# Nanobody design against a HotDog ACOT-type domain

An aspartate sits on a strand of this target, a HotDog ACOT-type domain-containing protein from Lentisphaeria bacterium, placing a negative charge close to an arginine and a patch of hydrophobic side chains. Every structure here was modelled, and computation, not experiment, decided whether an edit strengthened binding, weakened it or left it alone.

Target sequence: MEETLAFEGLSRITSHLVMTGDLGVSGNLFGGKVMAWMDEAAAIYAMWATGSEKVVTRRFSEILFDKPVRNGELLEFYCGRPKTGRTSITFDIVASVRGMVKCQAECTFVAVNPDGSKKEVDWAKSPLA

Starting nanobody: QVQLQESGGGLVQAGGSLRLSCAASGRTSSIKLMGWFRQAPGKEREFVAAINWSSGRTKYVDSVKGRFTISRDNSKNTVYLEMNSLKPEDTAVYYCGAQTRYGPGIPSPDNYDYWGQGTQVTVSS

Co-folded model of the target and the binder:
């Protein structure tokens, strides 16, 4: 049995059961749905890490859709390995089914105030501290 | 963009010990997993040991458990394989591999993106 030792240290943030309405033309999970779910999980992780009520997506790295996800599979999203900035956090996100990686990226989120301006993060109060 | 250089191989008598080193350079922050594999003549490259770069968690093939120890020196970006109680069947070229994308890294070599050139270990009886 192959093992994914590299996952050690990541936290599961969300899971989605793939249903018929989530499929694309190919009959597999629509890639746009995967990207939306990745952004959702990443935003949740960033809000938790920064303590901010609002975060915005700054960047995702290249996303490869090499491995299809089928109707009825449970897609799990993991985040971790954070790098902190003054107003930002950069971290890894991995989507997997039963430990098999289907998609992954590095992403950056920025904490913002209600007016949309960048918000300094107090990392000493972060659960990452 | 990661470069790996093994060292520390050699000739040793059965029951002896060796310490292999693998120095990583370049974009070492991208490394998720470091592994040692070995290849005897006419055989496939086989898994020996791996270490999670961030957590330090380790895994070993059963045949080396209790004899080999993989470790990491964070300050030197270097991974070690301490090999004790060596047997003639441990004779092989030992390769250091780095996995920079998430995926299975045990026991398959397929998800290791970068490799060193190898170091020969020969255990005489």
């Amino acid at each position: 049995m192959e093992e994914t030792l590299a996952f050690e240290g990541l936290s599961r943030i969300t899971s989605h059961l793939v249903m018929t309405g989530d499929l694309g033309v190919s009959g597999n999970l629509f890639g746009g749905k995967v990207m939306a779910w990745m952004d959702e999980a990443a935003a949740i992780y960033a809000m938790w890490a920064t303590g901010s009520e609002k975060v915005v997506t700054r960047r995702f790295s290249e996303i490869l859709f090499d491995k299809p996800v089928r109707n009825g599979e449970l897609l799990e999203f993991y985040c971790g390995r954070p790098k902190t900035g003054r107003t930002s956090i950069t971290f890894d996100i991995v989507a997997s089914v039963r430990g098999m990686v289907k998609c992954q990226a590095e992403c950056t989120f920025v904490a913002v105030n209600p007016d949309g301006s960048k918000k300094e993060v107090d990392w000493a109060k972060s659960p990452l501290a | 963009q990661v470069q790996l250089q093994e060292s520390g191989g050699g000739l040793v008598q059965a029951g002896g010990s060796l310490r292999l080193s693998c120095a990583a350079s370049g974009r070492t922050s991208s490394i998720k997993l470091m592994g040692w594999f070995r290849q005897a003549p006419g055989k496939e490259r086989e898994f020996v040991a791996a270490i999670n770069w961030s957590s330090g968690r380790t895994k070993y093939v059963d045949s080396v458990k209790g004899r080999f120890t993989i470790s990491r020196d964070n300050s030197k970006n270097t991974v070690y394989l301490e090999m004790n109680s060596l047997k003639p069947e441990d004779t092989a070229v030992y390769y250091c591999g780095a996995q920079t994308r998430y995926g299975p890294g045990i026991p398959s070599p397929d998800n290791y993106d970068y490799w060193g050139q190898g170091t020969q270990v020969t255990v005489s009886s």

Numbering is sequential along each chain, with no antibody scheme. Edits always refer to the binder, and each trial was made on the baseline, the best design up to that point.

## The CDR loops across the site

Trial 1 combined S29D in CDR1, S55T and R57K in CDR2, and P104S in CDR3, and came out ahead in the prediction. Where the serine had made no steady contact, D29 formed a salt bridge with target K83. T55 rested more fully against target E8, while K57 kept the arginine's salt bridge to E8 and its packing on L5. S104 gave up the proline's contact with target T4 and only grazed E3. The new charge pair may have helped, but no edit was isolated. All four entered the baseline.

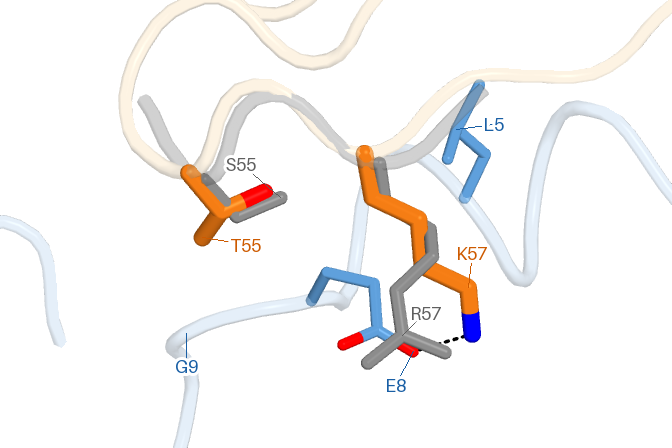
R57K and S55T near target L5, E8 and G9, with old side chains gray, new ones orange and target residues blue. Throughout, dashed lines are the polar contacts of just the one model drawn; only those that persist from model to model count as bonds in the text.

Trial 2, Y102G with S104P in CDR3, came out far behind in the prediction and was discarded. The tyrosine had lain against target A6, F7, L10, D92, V94 and Q104, hydrogen bonding to R81 and D92. The variant could not be placed reliably. Since the starting design had accommodated P104, losing the ring is the likelier cause.

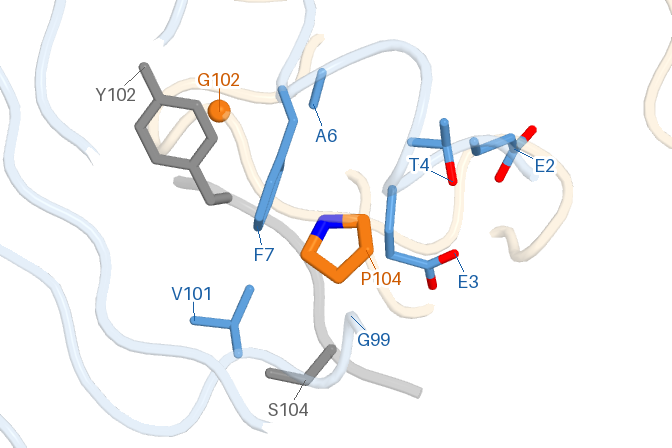
Y102G and S104P overlaid on the baseline pose, near target T4, A6, F7 and V101.

With K32I in CDR1, S54N and K59H in CDR2, and Y102R in CDR3, trial 3 fell far behind in the prediction and was dropped. No dependable binding mode emerged. The edits removed K32's salt bridge to target D92 and replaced the residues meeting R81 and L5. Arginine probably also suited the tyrosine's partly hydrophobic surroundings poorly, though the effects cannot be separated.

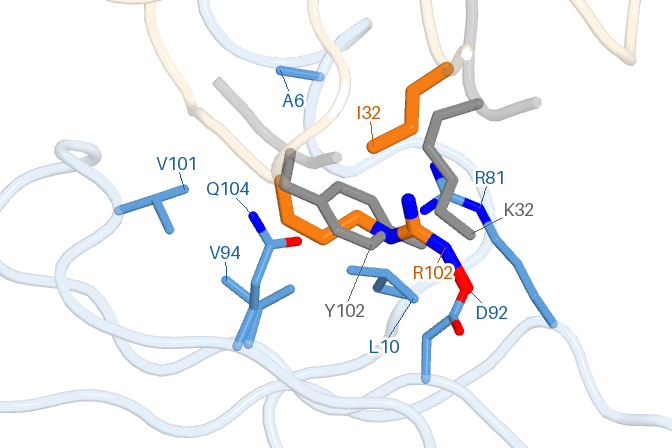
Y102R and K32I beside target L10, R81, D92 and V94.

## CDR3 and its surroundings

G103K alone put trial 4 ahead in the prediction and joined the baseline. The glycine had only brushed target V101, and the lysine did little more, skimming T4 and V101. Its neighbor S104, however, gained a hydrogen bond to the backbone of target G99 and packed against M100. Replacing a flexible glycine may have settled the loop into a better shape.

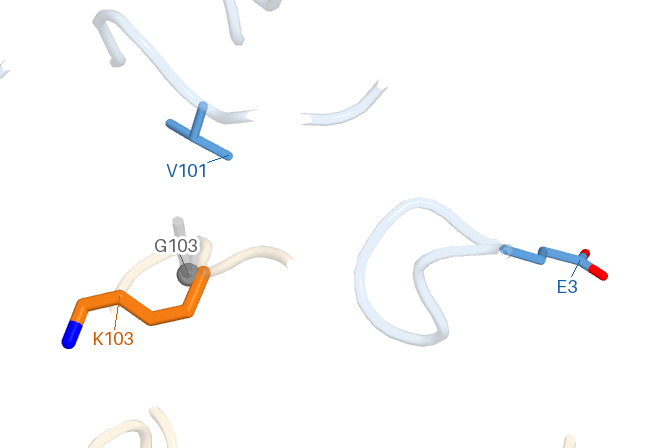
G103K near target E3 and V101.

Trial 5, N111D in CDR3, came out about level in the prediction, so the baseline stayed. Neither asparagine nor aspartate made steady contact with the target.

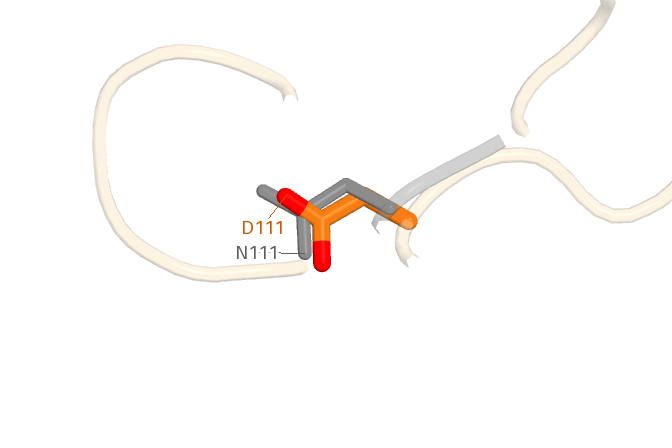
N111D, with no target residue close enough to be drawn.

Pairing K59W in CDR2 with Y102E in CDR3 left trial 6 far behind in the prediction, and neither was kept. K59 had only lightly touched target L5, whereas Y102 had been deeply engaged. The variant's placement was uncertain, but a glutamate in the tyrosine's position would plausibly be repelled by target D92 and poorly solvated beside L10 and V94.

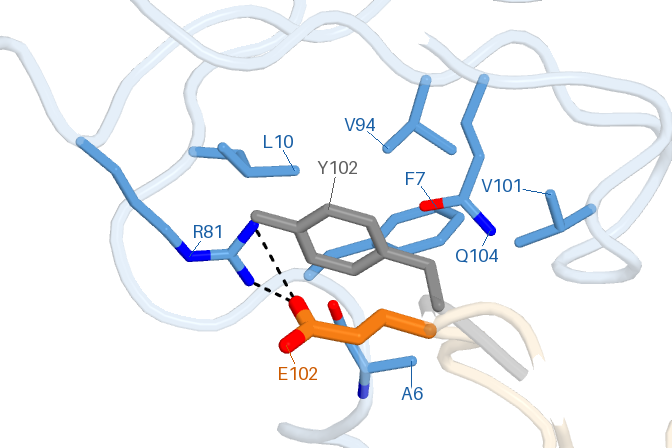
Y102E among target F7, L10, V94 and Q104.

## The target's N-terminal helix and the adjoining strands

In trial 7, L33W in CDR1 and N111D in CDR3 came out ahead in the prediction, and both were carried forward. The leucine had packed on target L5 and A6; the broader tryptophan covered L5 and E8. In CDR2, N52 shifted from L5 to E8, and T55 gained a hydrogen bond to E8 as K57 lost its salt bridge there. Binder D29 also came close to the like-charged target E106. D111 still had no steady contact and had made no difference alone, which points to the tryptophan.

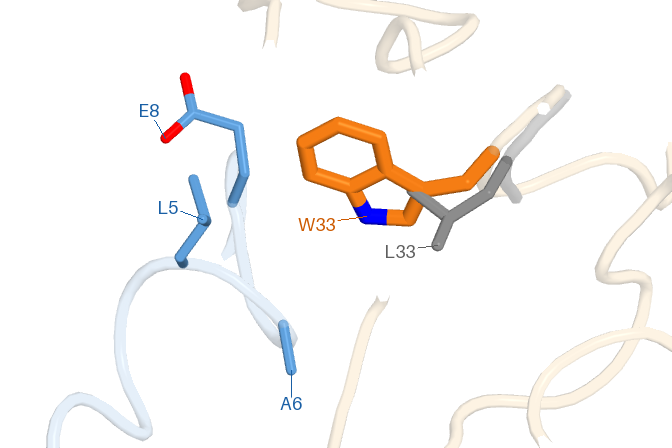
L33W against target L5, A6 and E8.

The prediction placed trial 8, Y102L and S104D in CDR3, far behind, and it was set aside. No trustworthy complex was modelled. Leucine is hydrophobic but cannot reproduce the tyrosine's hydrogen bond to target D92. S104 by now bonded to the backbone of target G99 and V101, and aspartate lacks its hydroxyl donor. Either loss could have mattered.

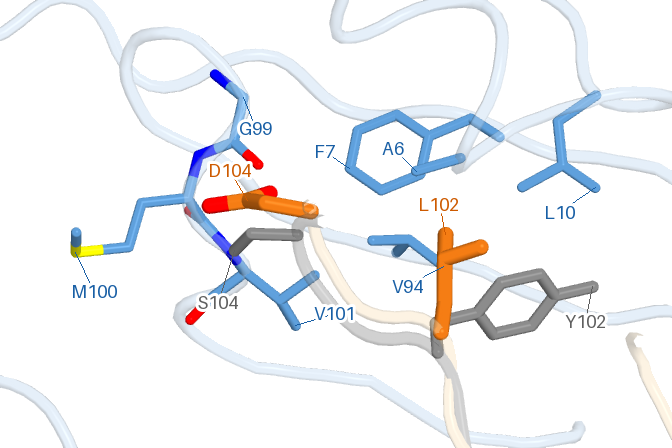
Y102L and S104D overlaid on the baseline pose, near target L10, V94, G99 and V101.

Trial 9 brought together W33L in CDR1 and S104P, G105D and D113N in CDR3, finishing far behind in the prediction. L33 returned to target L5 and A6, and the contacts of N52 and T55 that had formed with E8 in trial 7 disappeared. Proline lost the serine's hydrogen bonds to G99 and V101. D105 gave up a faint touch on target A6, and position 113 had no steady contact either way. The baseline was unchanged.

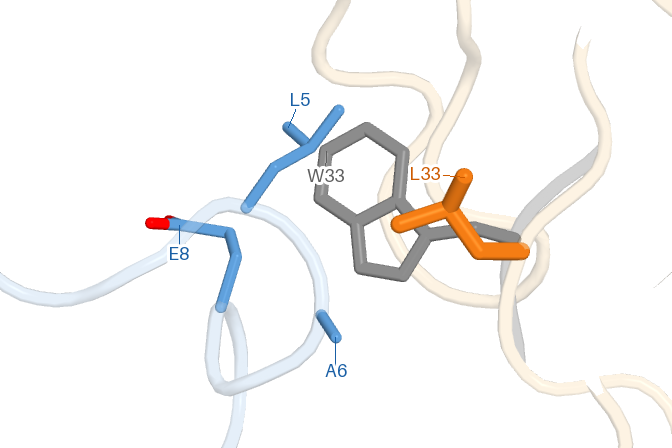
W33L beside target L5, A6 and E8.

On its own, I106D in CDR3 sent trial 10 far behind in the prediction and was rejected. The isoleucine had packed on target A6 in the helix, and the aspartate held no steady contact. A charged group is probably a poor partner for alanine's methyl.

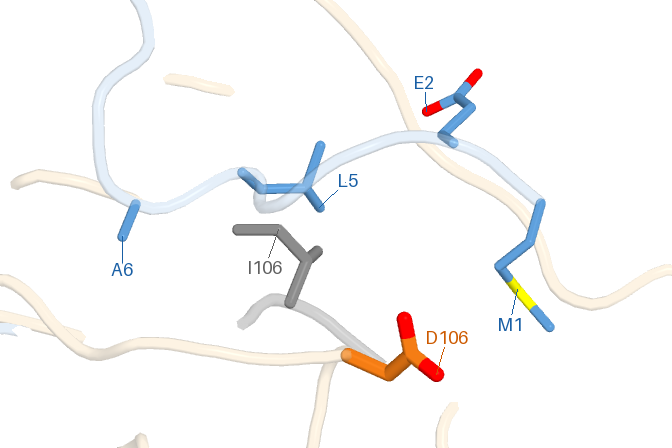
I106D near target E2, L5 and A6.

Trial 11, Y102V and S104H in CDR3, also came out far behind in the prediction and went no further. The variant had no convincing placement. Valine has neither the reach nor the hydroxyl of tyrosine, and histidine may be too bulky where serine had met the target backbone.

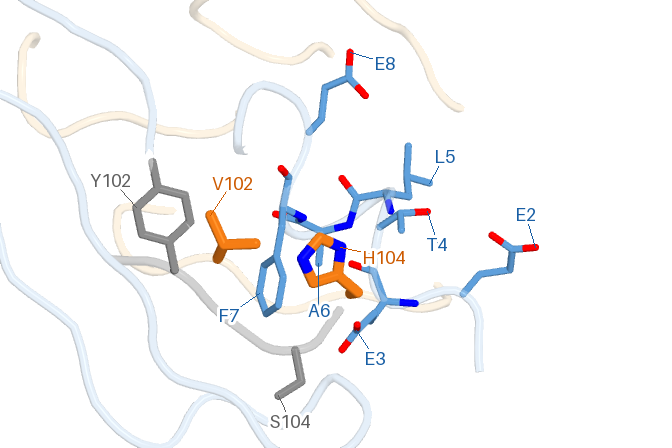
Y102V and S104H overlaid on the baseline pose, near target E2 through E8.

For trial 12, W33V and M34I in CDR1 accompanied K103E and I106V in CDR3; the design came out behind in the prediction and was not retained. V33 packed on target L5 and A6 rather than E8, and T55 lost its hydrogen bond to E8. The shorter V106 lost contact with A6. E103 remained peripheral, like the lysine, and position 34 never steadily met the target. Reduced packing on the helix is one possible explanation.

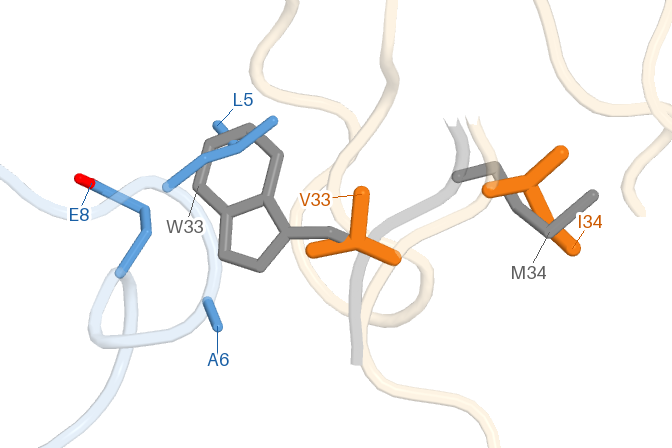
W33V and M34I near target L5, A6 and E8.

## The R81 loop and the E8 edge

Trial 13 introduced I31Y in CDR1, S54F in CDR2, and R101Y and K103R in CDR3, and landed far behind in the prediction, leaving the baseline in place. Y31 lost the isoleucine's backbone hydrogen bond to target R81. F54 still packed on R81 and Y101 on target Q104, while R103 stayed marginal. Elsewhere, D29 lost its salt bridge to K83 and T55 its bond to E8. The added rings may have displaced the loops.

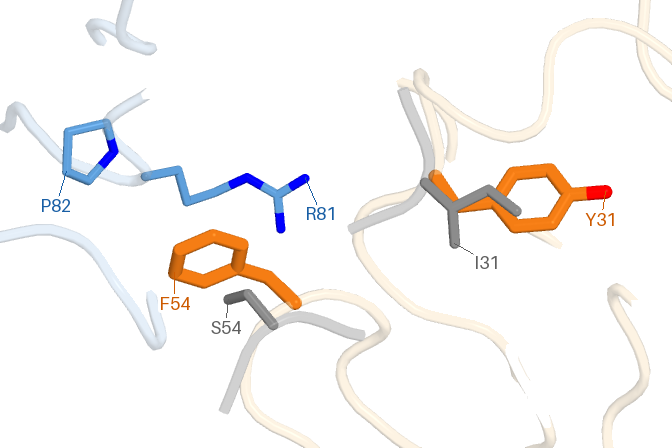
S54F and I31Y beside target R81 and P82.

D29T and W33V, both in CDR1, left trial 14 behind in the prediction and were not adopted. The neutral threonine escaped the like charge of target E106 but forfeited the salt bridge to K83. Valine again favored L5 and A6 over E8, while T55 lost its hydrogen bond and I106 its packing on A6. Both edits may have contributed.

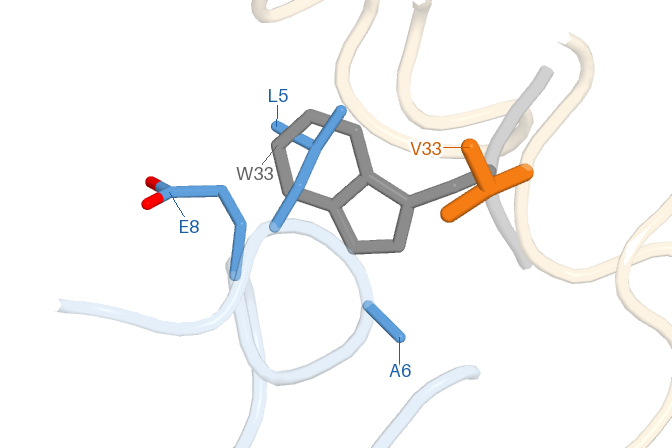
W33V next to target L5, A6 and E8.

## CDR3 between the helix and the G99 loop

Trial 15 made only S104Y and came out far behind in the prediction, so serine stayed. Tyrosine packed on target G99 but lost the hydrogen bonds to the backbone of G99 and V101. Its hydroxyl presumably sits too far out to replace the serine's.

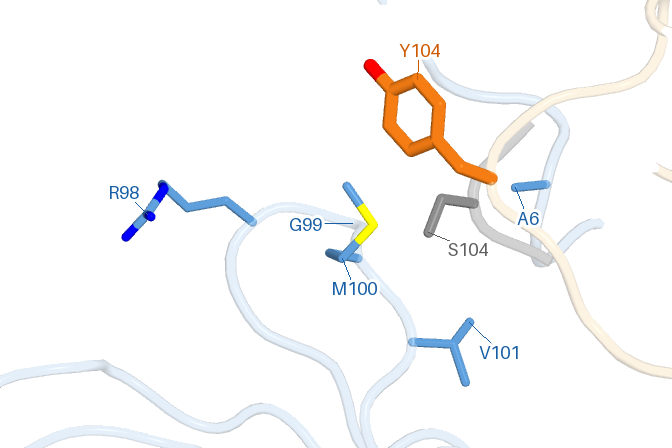
S104Y near target R98, G99, M100 and V101.

K103E with I106V in CDR3 put trial 16 far behind in the prediction, and the pair was discarded. The lysine had skimmed target A6, F7 and V101, and the isoleucine had packed on A6; the variant could not be positioned with confidence. Trial 12 had included both edits yet fell less far, a difference the contacts do not explain.

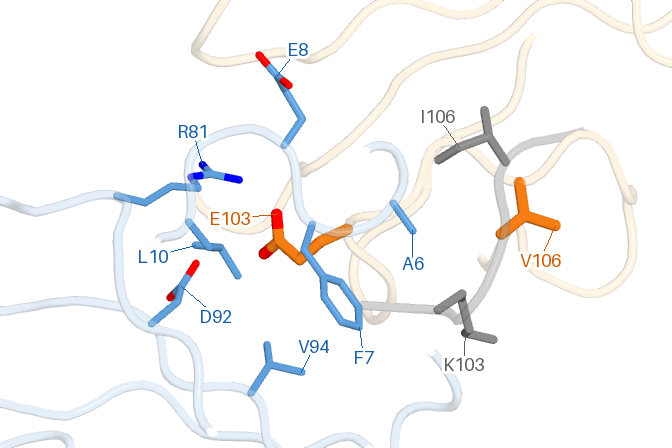
K103E and I106V overlaid on the baseline pose, near target A6, F7 and E8.

## What the target wants

The best design was that of trial 7, carrying S29D, L33W, S55T, R57K, G103K, P104S and N111D. It came out far ahead of the start in the prediction, with a confidently modelled interface.

Final nanobody: QVQLQESGGGLVQAGGSLRLSCAASGRTDSIKWMGWFRQAPGKEREFVAAINWSTGKTKYVDSVKGRFTISRDNSKNTVYLEMNSLKPEDTAVYYCGAQTRYKSGIPSPDDYDYWGQGTQVTVSS

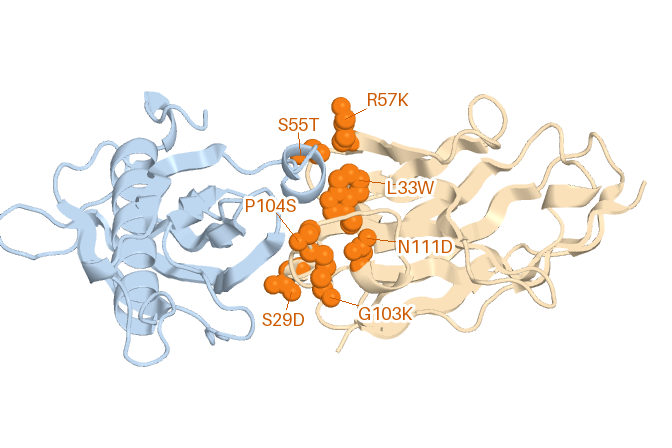
The final complex, with the target pale blue, the binder pale orange and side chains that differ from the start as orange spheres.

The predictions favor tyrosine at binder position 102, with its ring against target L10, V94 and Q104 and a hydrogen bond to D92. Every variant replacing it lacked a reliable pose, although each carried other edits too. Around it, they favor lysine over glycine at 103, a small hydroxyl at 104 for the backbone of target G99 and V101, and isoleucine at 106 against A6. Along the helix, tryptophan at 33 is preferred for covering target L5 and E8, with T55 bonding to E8. The best model also pairs binder D29 with target K83 and binder K32 with target D92, though neither was tested alone.

The predictions argue against a bulky ring at 104 or an acid at 106 and, less directly, against shrinking 33, an acid at 103, or adding aromatics around target R81.